Biochemist: This site on the DUF3006 domain-containing protein from Gemmiger combines an arginine-rich helix, exposed hydrophobic side chains and nearby acidic strands. How does a 75-residue minibinder cope with all three?

The target is: MLCSVDRITPRTVYLEDEEGRTLTVAPDQLAPGVAEGDLVRQESDNLWHTDPAATEARRARIRARLDRLNRKEP

The starting binder is: SKKAVHITIKAGGKKISAKKLLKKVKKRLKPLFKELTKNQKRKILNDLKKNEKKLLSGIPVYIPFEEYILIFQLQ

Structure prediction before any mutation:
């Protein structure tokens, strides 16, 4: 299951699934290097790891949408 | 280091209410919001709400978002 990392606090990590539902996990359930805005999957080690391809795909979609906003104001 | 994105909001008329301004902004941002979490959307909208008087006056409002800075301006 692919989730986005919405917010990381000292006590709680907020994930959002593909249907927009919020899941909460403990910070120690994130693999090292996971950051807010990453797309993550829970792996066989029971930790949530960044999916690099999905994360870059989301960043590319965001960049495209922002570029369209920028270009639409002559 | 952050990339600037200029988002101009056109009023159609000379004066608009804060409510109408926010509605126009949400419409412009709808495609972006499809990629955002609930918290990310809320943060952007709250920052816009906090700066609505500036925005209504035509002063640029700067809102950080990931590696970008969104610069909203009413024209």
């Amino acid at each position: 299951m692919l989730c986005s990392v919405d917010r990381i606090t000292p006590r709680t990590v907020y994930l959002e699934d593909e249907e927009g539902r919020t899941l909460t996990v403990a910070p120690d359930q994130l693999a090292p290097g996971v950051a807010e805005g990453d797309l993550v999957r829970q792996e066989s080690d029971n930790l949530w790891h960044t999916d690099p391809a999905a994360t870059e795909a989301r960043r590319a979609r965001i960049r495209a949408r922002l570029d369209r906003l920028n270009r639409k104001e002559p | 280091s952050k990339k600037a994105v200029h988002i101009t909001i056109k009023a159609g008329g000379k004066k608009i209410s804060a409510k109408k301004l926010l509605k126009k902004v949400k419409k412009r941002l709808k495609p972006l919001f499809k990629e955002l979490t609930k918290n990310q959307k809320r943060k952007i909208l709250n920052d816009l709400k906090k700066n609505e008087k500036k925005l209504l006056s035509g002063i640029p409002v700067y809102i950080p978002f990931e590696e970008y800075i969104l610069i909203f301006q009413l024209q």

Structural biologist: It covers Ile62, Leu66 and Leu69 on the target helix, pairs glutamates with Arg58, Arg61 and Arg65, and reaches Asp6 and Glu16 on the target strands. Every structure and outcome here is a computer prediction, with nothing measured.

Biochemist: Binder Arg28 lies against target Leu69, hydrogen-bonds to its backbone and pairs with target Glu73. Binder Tyr68 rests on target Leu66, which binder Leu70 grazes. Tell me if Arg28His/Tyr68Pro/Leu70Gly compromises binding.

Structural biologist: Yes, predicted binding is badly compromised. His28 keeps only the packing, Pro68 still meets target Leu66, and Gly70 loses touch. Proline and glycine both suit strands poorly, so the binder's sheet may suffer.

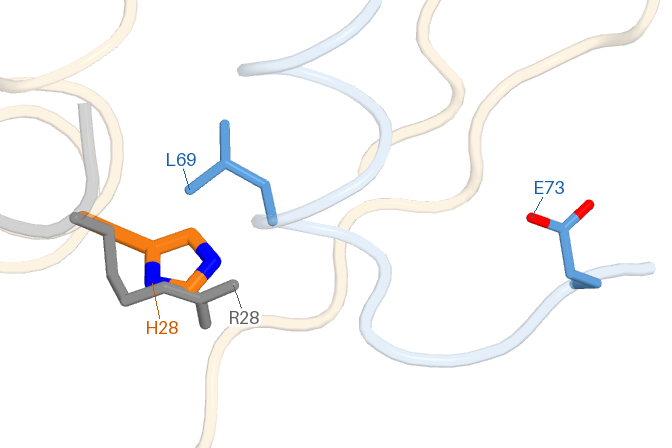
Arg28His beside target Leu69 and Glu73, with the old side chain gray, the new one orange and target residues blue. The close-ups each come from a single predicted structure, whose polar contacts are dashed; some don't hold up in repeat predictions, and the text doesn't count them.

Biochemist: Binder Thr8 brushes target Glu73, and binder Phe65 covers target Ile62. Could Thr8Ala/Phe65Val weaken the interaction?

Structural biologist: Unlikely; it should stay similar. Ala8 still brushes the target, Val65 falls short of it, and binder Arg28 loses its salt bridge. Neither lost contact seems essential.

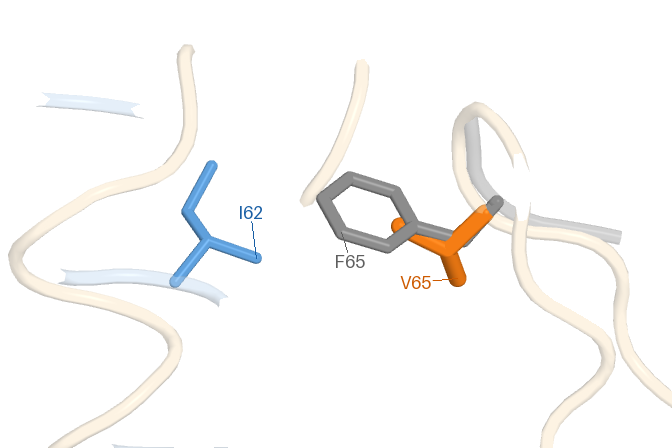
Phe65Val beside target Ile62.

Biochemist: Binder Pro64 has no lasting target contact. Would Pro64Glu be an upgrade?

Structural biologist: More of a wash, as modelled. The glutamate finds no partner either.

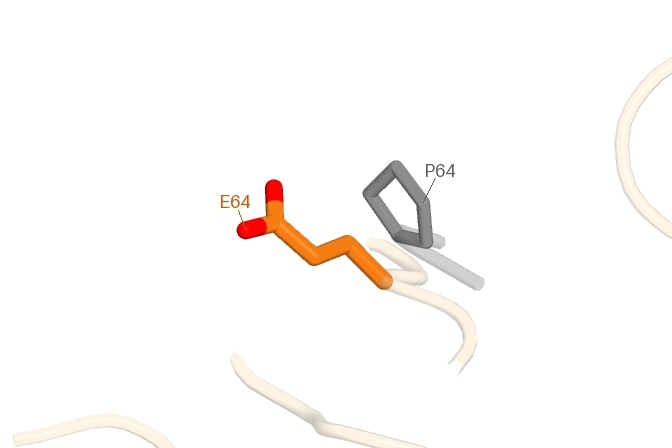
Pro64Glu, with no target residue near enough to draw.

Biochemist: Binder Pro31 hydrogen-bonds through its backbone to target Arg65. With Pro31Tyr, does the binder hold on any differently?

Structural biologist: Not really, in the prediction. Tyrosine keeps that bond, which needs no particular side chain, and adds packing on the arginine to no evident benefit.

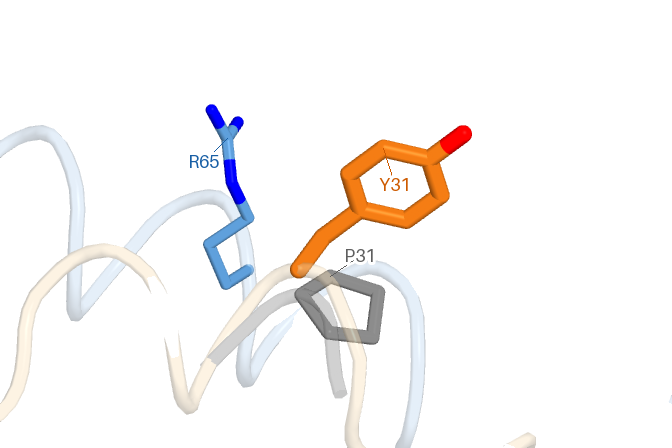
Pro31Tyr beside target Arg65.

Biochemist: Binder Gln40 hydrogen-bonds to target Arg58, while binder Ile16 and Pro64 sit off the interface. What happens with Ile16Val/Gln40Glu/Pro64Glu?

Structural biologist: Predicted binding improves, and this becomes the running best. Glu40 forms a salt bridge with target Arg58. Binder Asn39 gains a backbone hydrogen bond to target Glu16, while binder Thr37 leaves target Asp6. The charge pair is the likeliest cause, since the other two substitutions make no contact and Pro64Glu alone is neutral, but it isn't isolated.

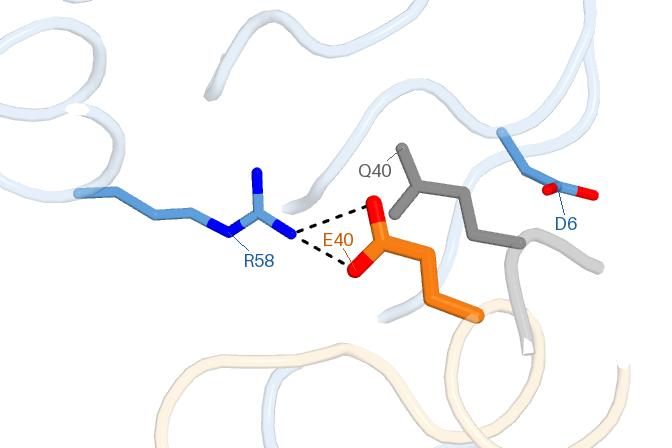
Gln40Glu with target Asp6 and Arg58.

Biochemist: Binder Arg28 still grips target Leu69, binder Thr37 lies against target Glu16, and binder Glu66 pairs with target Arg58. Tell me if Arg28Lys/Thr37Glu/Glu66Asp compromises binding.

Structural biologist: Yes, severely, by prediction. Lys28 packs without the hydrogen bond, and the shorter Asp66 loses its partner. Glu37 hydrogen-bonds to target Ser4 but brings negative charge close to target Glu16. That repulsion may contribute, though the blame can't be apportioned.

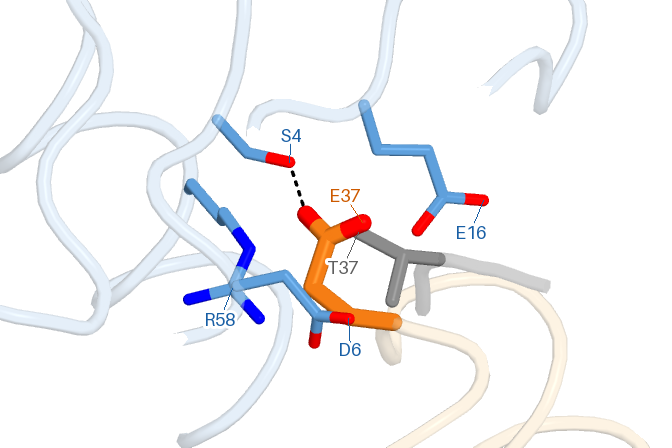
Thr37Glu among target Ser4, Asp6, Glu16 and Arg58.

Biochemist: Binder Lys10, in a loop, now has no stable target contact. Could Lys10Pro weaken the interaction?

Structural biologist: Unlikely; it should strengthen it, and it joins the running best. Pro10 makes no stable contact either, so contacts don't explain the gain. Perhaps proline stiffens the loop.

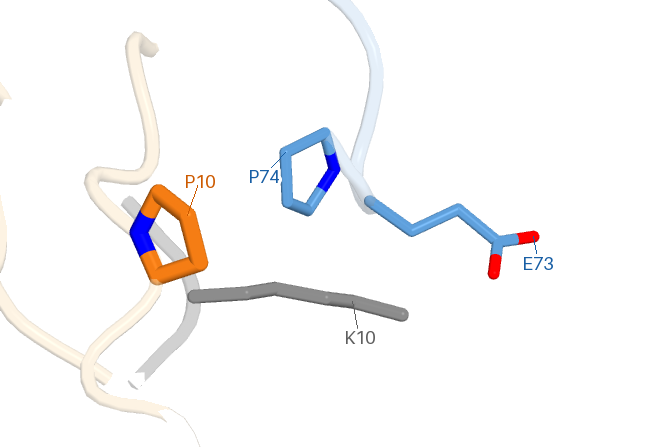
Lys10Pro near target Glu73 and Pro74.

Biochemist: Binder Thr8 grazes target Arg71, and binder Ile59 and Phe72 are off the interface. Would Thr8Ile/Ile59Lys/Phe72Ile be an upgrade?

Structural biologist: No, a predicted downgrade. Ile8 settles against target Glu73, while binder Pro31 and Leu32 stop packing on target Arg65. The other substitutions remain out of contact and might disturb the binder's own packing.

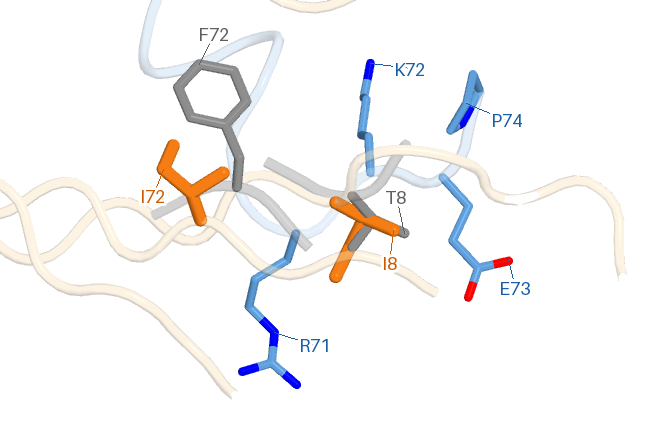
Thr8Ile and Phe72Ile near target Arg71, Lys72, Glu73 and Pro74.

Biochemist: Binder His6 makes a backbone hydrogen bond to target Asn70. Binder Lys38 makes one to target Glu16 and rests on target Gly20. Does His6Tyr/Lys38Asp change the hold?

Structural biologist: Yes, the modelled hold is far weaker. Tyr6 keeps its bond and adds packing and a backbone bond with target Arg71. Asp38, however, puts a carboxylate near target Glu16, and both it and binder Asn39 lose their bonds there. Repulsion is my main suspect.

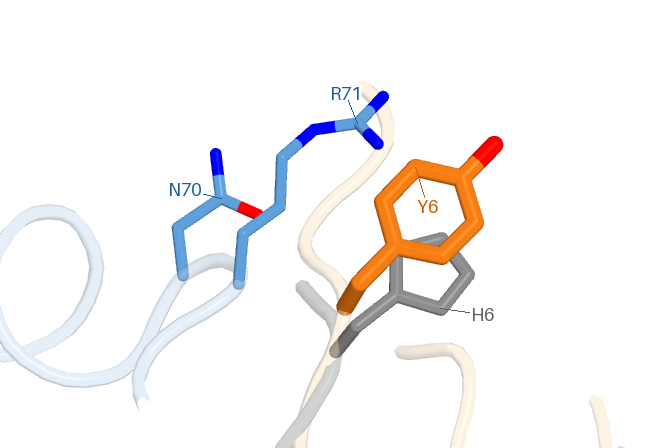
His6Tyr beside target Asn70 and Arg71.

Biochemist: Binder Lys43 has no steady partner, and binder Glu66 pairs with target Arg58. What happens with Lys43Arg/Glu66Arg?

Structural biologist: Binding probably improves, making this the running best. Arg43 forms a salt bridge with target Asp6. Arg66 packs on target Ile62 despite nearby target Arg58 and Arg59, and binder Phe65 gains contact with target Leu66. The new pairing and packing may outweigh the repulsion, especially with binder Glu40 still serving target Arg58.

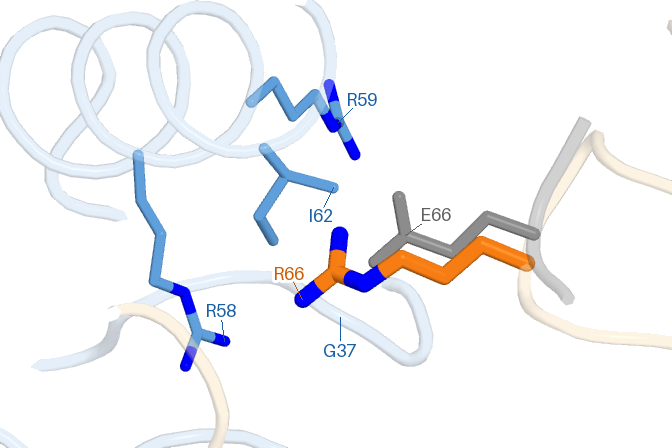
Glu66Arg among target Gly37, Arg58, Arg59 and Ile62.

Biochemist: Binder Glu35 pairs with target Arg61 and Arg65, and binder Leu70 skims target Leu66. Tell me if Glu35His/Leu70Pro compromises binding.

Structural biologist: Yes, heavily in the model, and the binder shifts position. His35 still packs on target Arg61 and makes a backbone bond to target Arg58, but both salt bridges vanish. Pro70 loses contact and may distort its strand. Either substitution could be responsible.

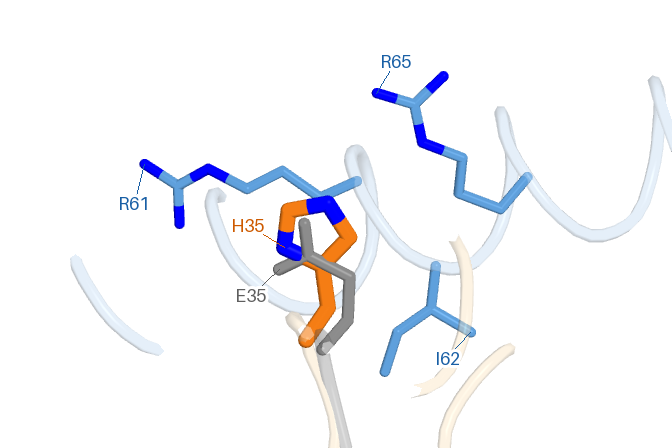
Glu35His with target Arg61, Ile62 and Arg65.

Biochemist: Binder Thr8 is now free, while binder Arg28 packs and hydrogen-bonds at target Leu69. Could Thr8Lys/Arg28Glu weaken the interaction?

Structural biologist: Unlikely; it should stay similar, so the running best stands. Glu28 trades those contacts for a salt bridge with target Lys72, and Lys8 brushes target Glu73. The arginine seems replaceable, perhaps because its replacement finds another partner.

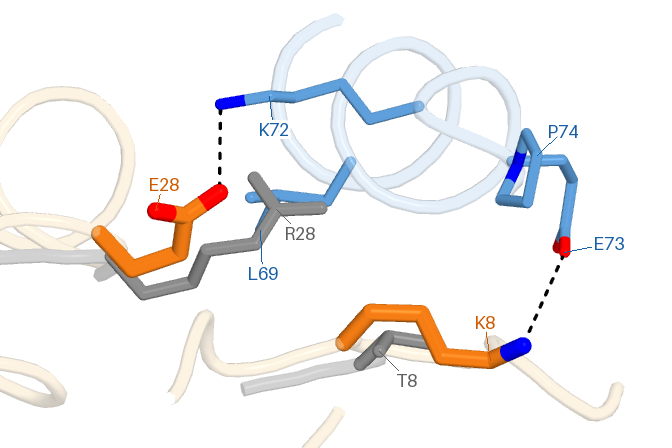
Arg28Glu and Thr8Lys near target Leu69, Lys72, Glu73 and Pro74.

Biochemist: Binder Glu40 pairs with target Arg58. Would Glu40Tyr be an upgrade?

Structural biologist: No, a steep predicted downgrade. Tyrosine merely grazes target Asp6, and binder Leu32 slips off target Leu69. As a lone substitution, it is good evidence for the glutamate's value, though the ring's bulk may also hurt.

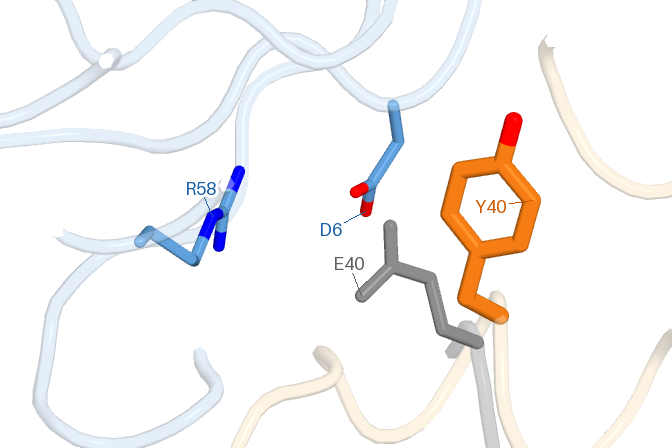
Glu40Tyr with target Asp6 and Arg58.

Biochemist: Binder Leu32 nestles against target Arg65, Leu66 and Leu69. Binder Arg66 covers target Ile62, and binder Leu70 skims target Leu66. Does Leu32Tyr/Arg66Tyr/Leu70Tyr change the hold?

Structural biologist: Yes, it is expected to weaken greatly. Tyr32 additionally reaches target Ile62, Tyr66 moves to target Gly37, and Tyr70 packs on target Leu66. But binder Phe65 loses its hydrophobic contacts, so the rings may crowd the interface.

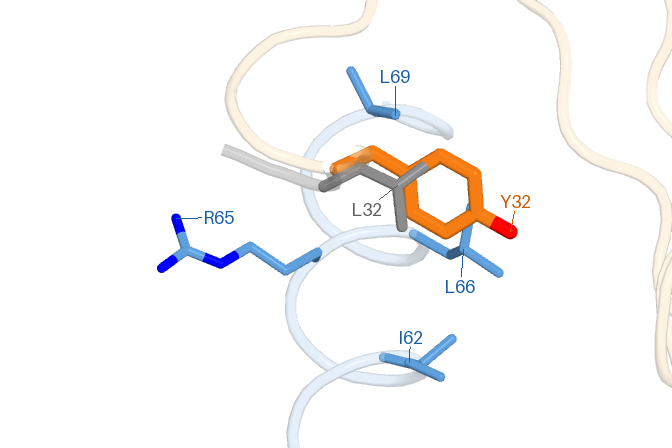
Leu32Tyr against target Ile62, Arg65, Leu66 and Leu69.

Biochemist: Binder Pro31 packs and hydrogen-bonds at target Arg65, binder Glu35 pairs with target Arg61 and Arg65, and binder Gln75 is free. What happens with Pro31Asp/Glu35Asp/Gln75Asn?

Structural biologist: Binding probably stays level. Both aspartates preserve their predecessors' contacts, and Asn75 stays free. At binder position 35, charge seems to matter more than length.

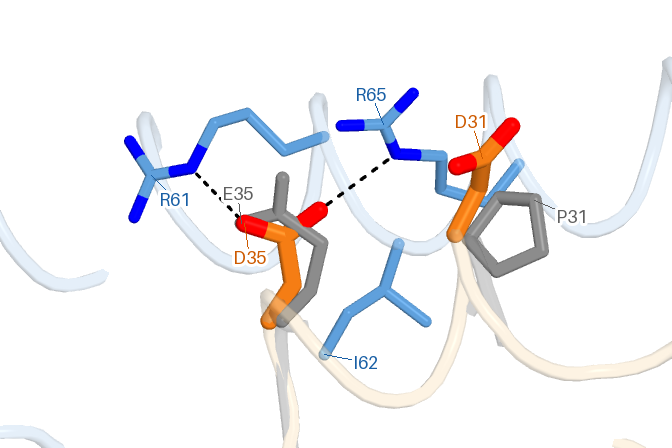
Glu35Asp and Pro31Asp with target Arg61, Ile62 and Arg65.

Biochemist: Back to binder Pro31, then, against target Arg65. Tell me if Pro31Trp compromises binding.

Structural biologist: No, predicted binding is intact, though no better. Tryptophan packs on the arginine without the backbone hydrogen bond, suggesting a permissive position.

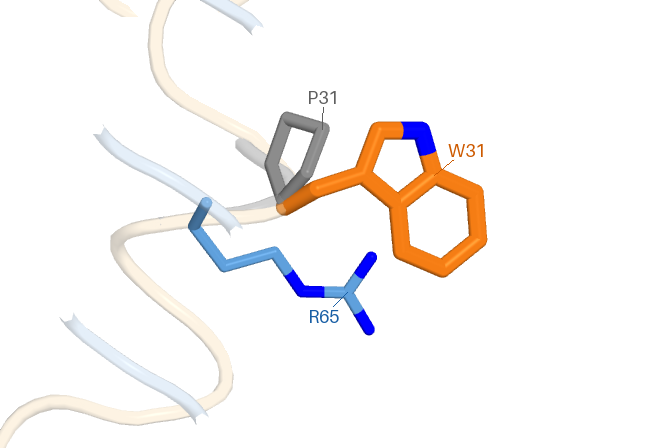
Pro31Trp beside target Arg65.

Biochemist: Binder Arg28 holds target Leu69, binder Arg43 pairs with target Asp6, and binder Tyr68 covers target Leu66. Could Arg28His/Arg43Glu/Tyr68His weaken the interaction?

Structural biologist: Yes, it likely weakens it sharply. His28 hardly reaches its leucine, Glu43 has no partner, and His68 keeps its packing. Reversing the charge that faced target Asp6 is a plausible cost, but it isn't separated from the others.

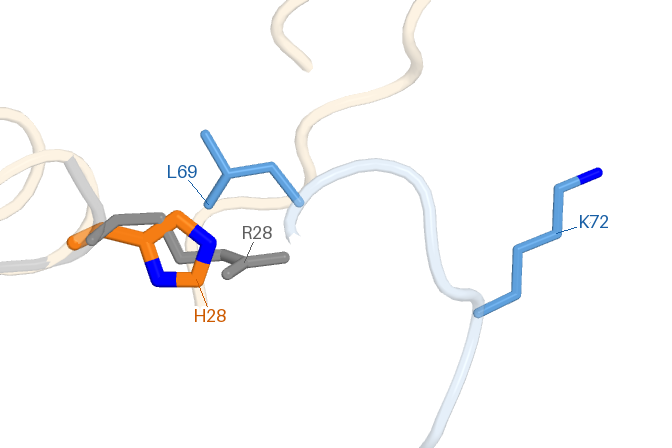
Arg28His near target Leu69 and Lys72.

Biochemist: Which design comes out best?

Structural biologist: The one carrying Lys10Pro/Ile16Val/Gln40Glu/Lys43Arg/Pro64Glu/Glu66Arg. It is predicted to bind far better than the start, with a confidently modelled interface.

Its sequence is: SKKAVHITIPAGGKKVSAKKLLKKVKKRLKPLFKELTKNEKRRILNDLKKNEKKLLSGIPVYIEFREYILIFQLQ

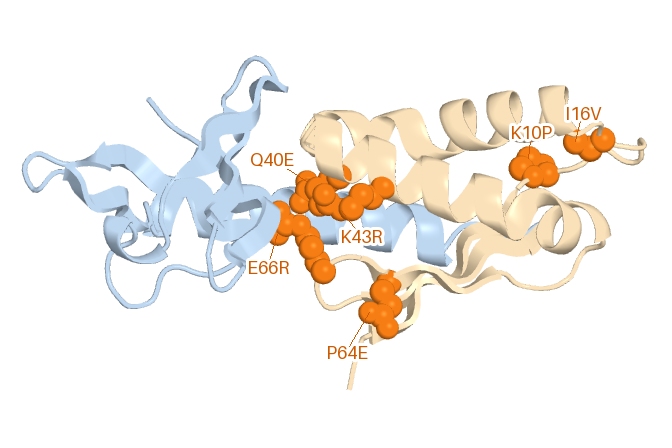
The whole final complex, with the target pale blue, the binder pale orange and side chains that differ from the start as orange spheres.

Biochemist: So what does this target want from a binder?

Structural biologist: The predictions favor hydrophobic cover for target Ile62, Leu66 and Leu69, supplied here by binder Val5, Ile7, Leu32, Leu36, Phe65 and Tyr68. Around that, they favor matched charges: glutamate at binder position 40 for target Arg58, either acid at 35 for target Arg61 and Arg65, and arginine at 43 for target Asp6.

Binder Lys38 and Asn39 supply hydrogen bonds to target Glu16. Binder position 28 seems to need a polar partner, 31 is tolerant, and the loop at 10 benefits from proline. Arginine at binder position 66 is favored alongside Arg43, although neither appears alone.

The things to avoid, judging mostly from combined substitutions, are acids facing target Asp6 or Glu16, proline or glycine in the binder strand at 68 and 70, several new aromatic rings at once, and removing the carboxylates at 35 or 40.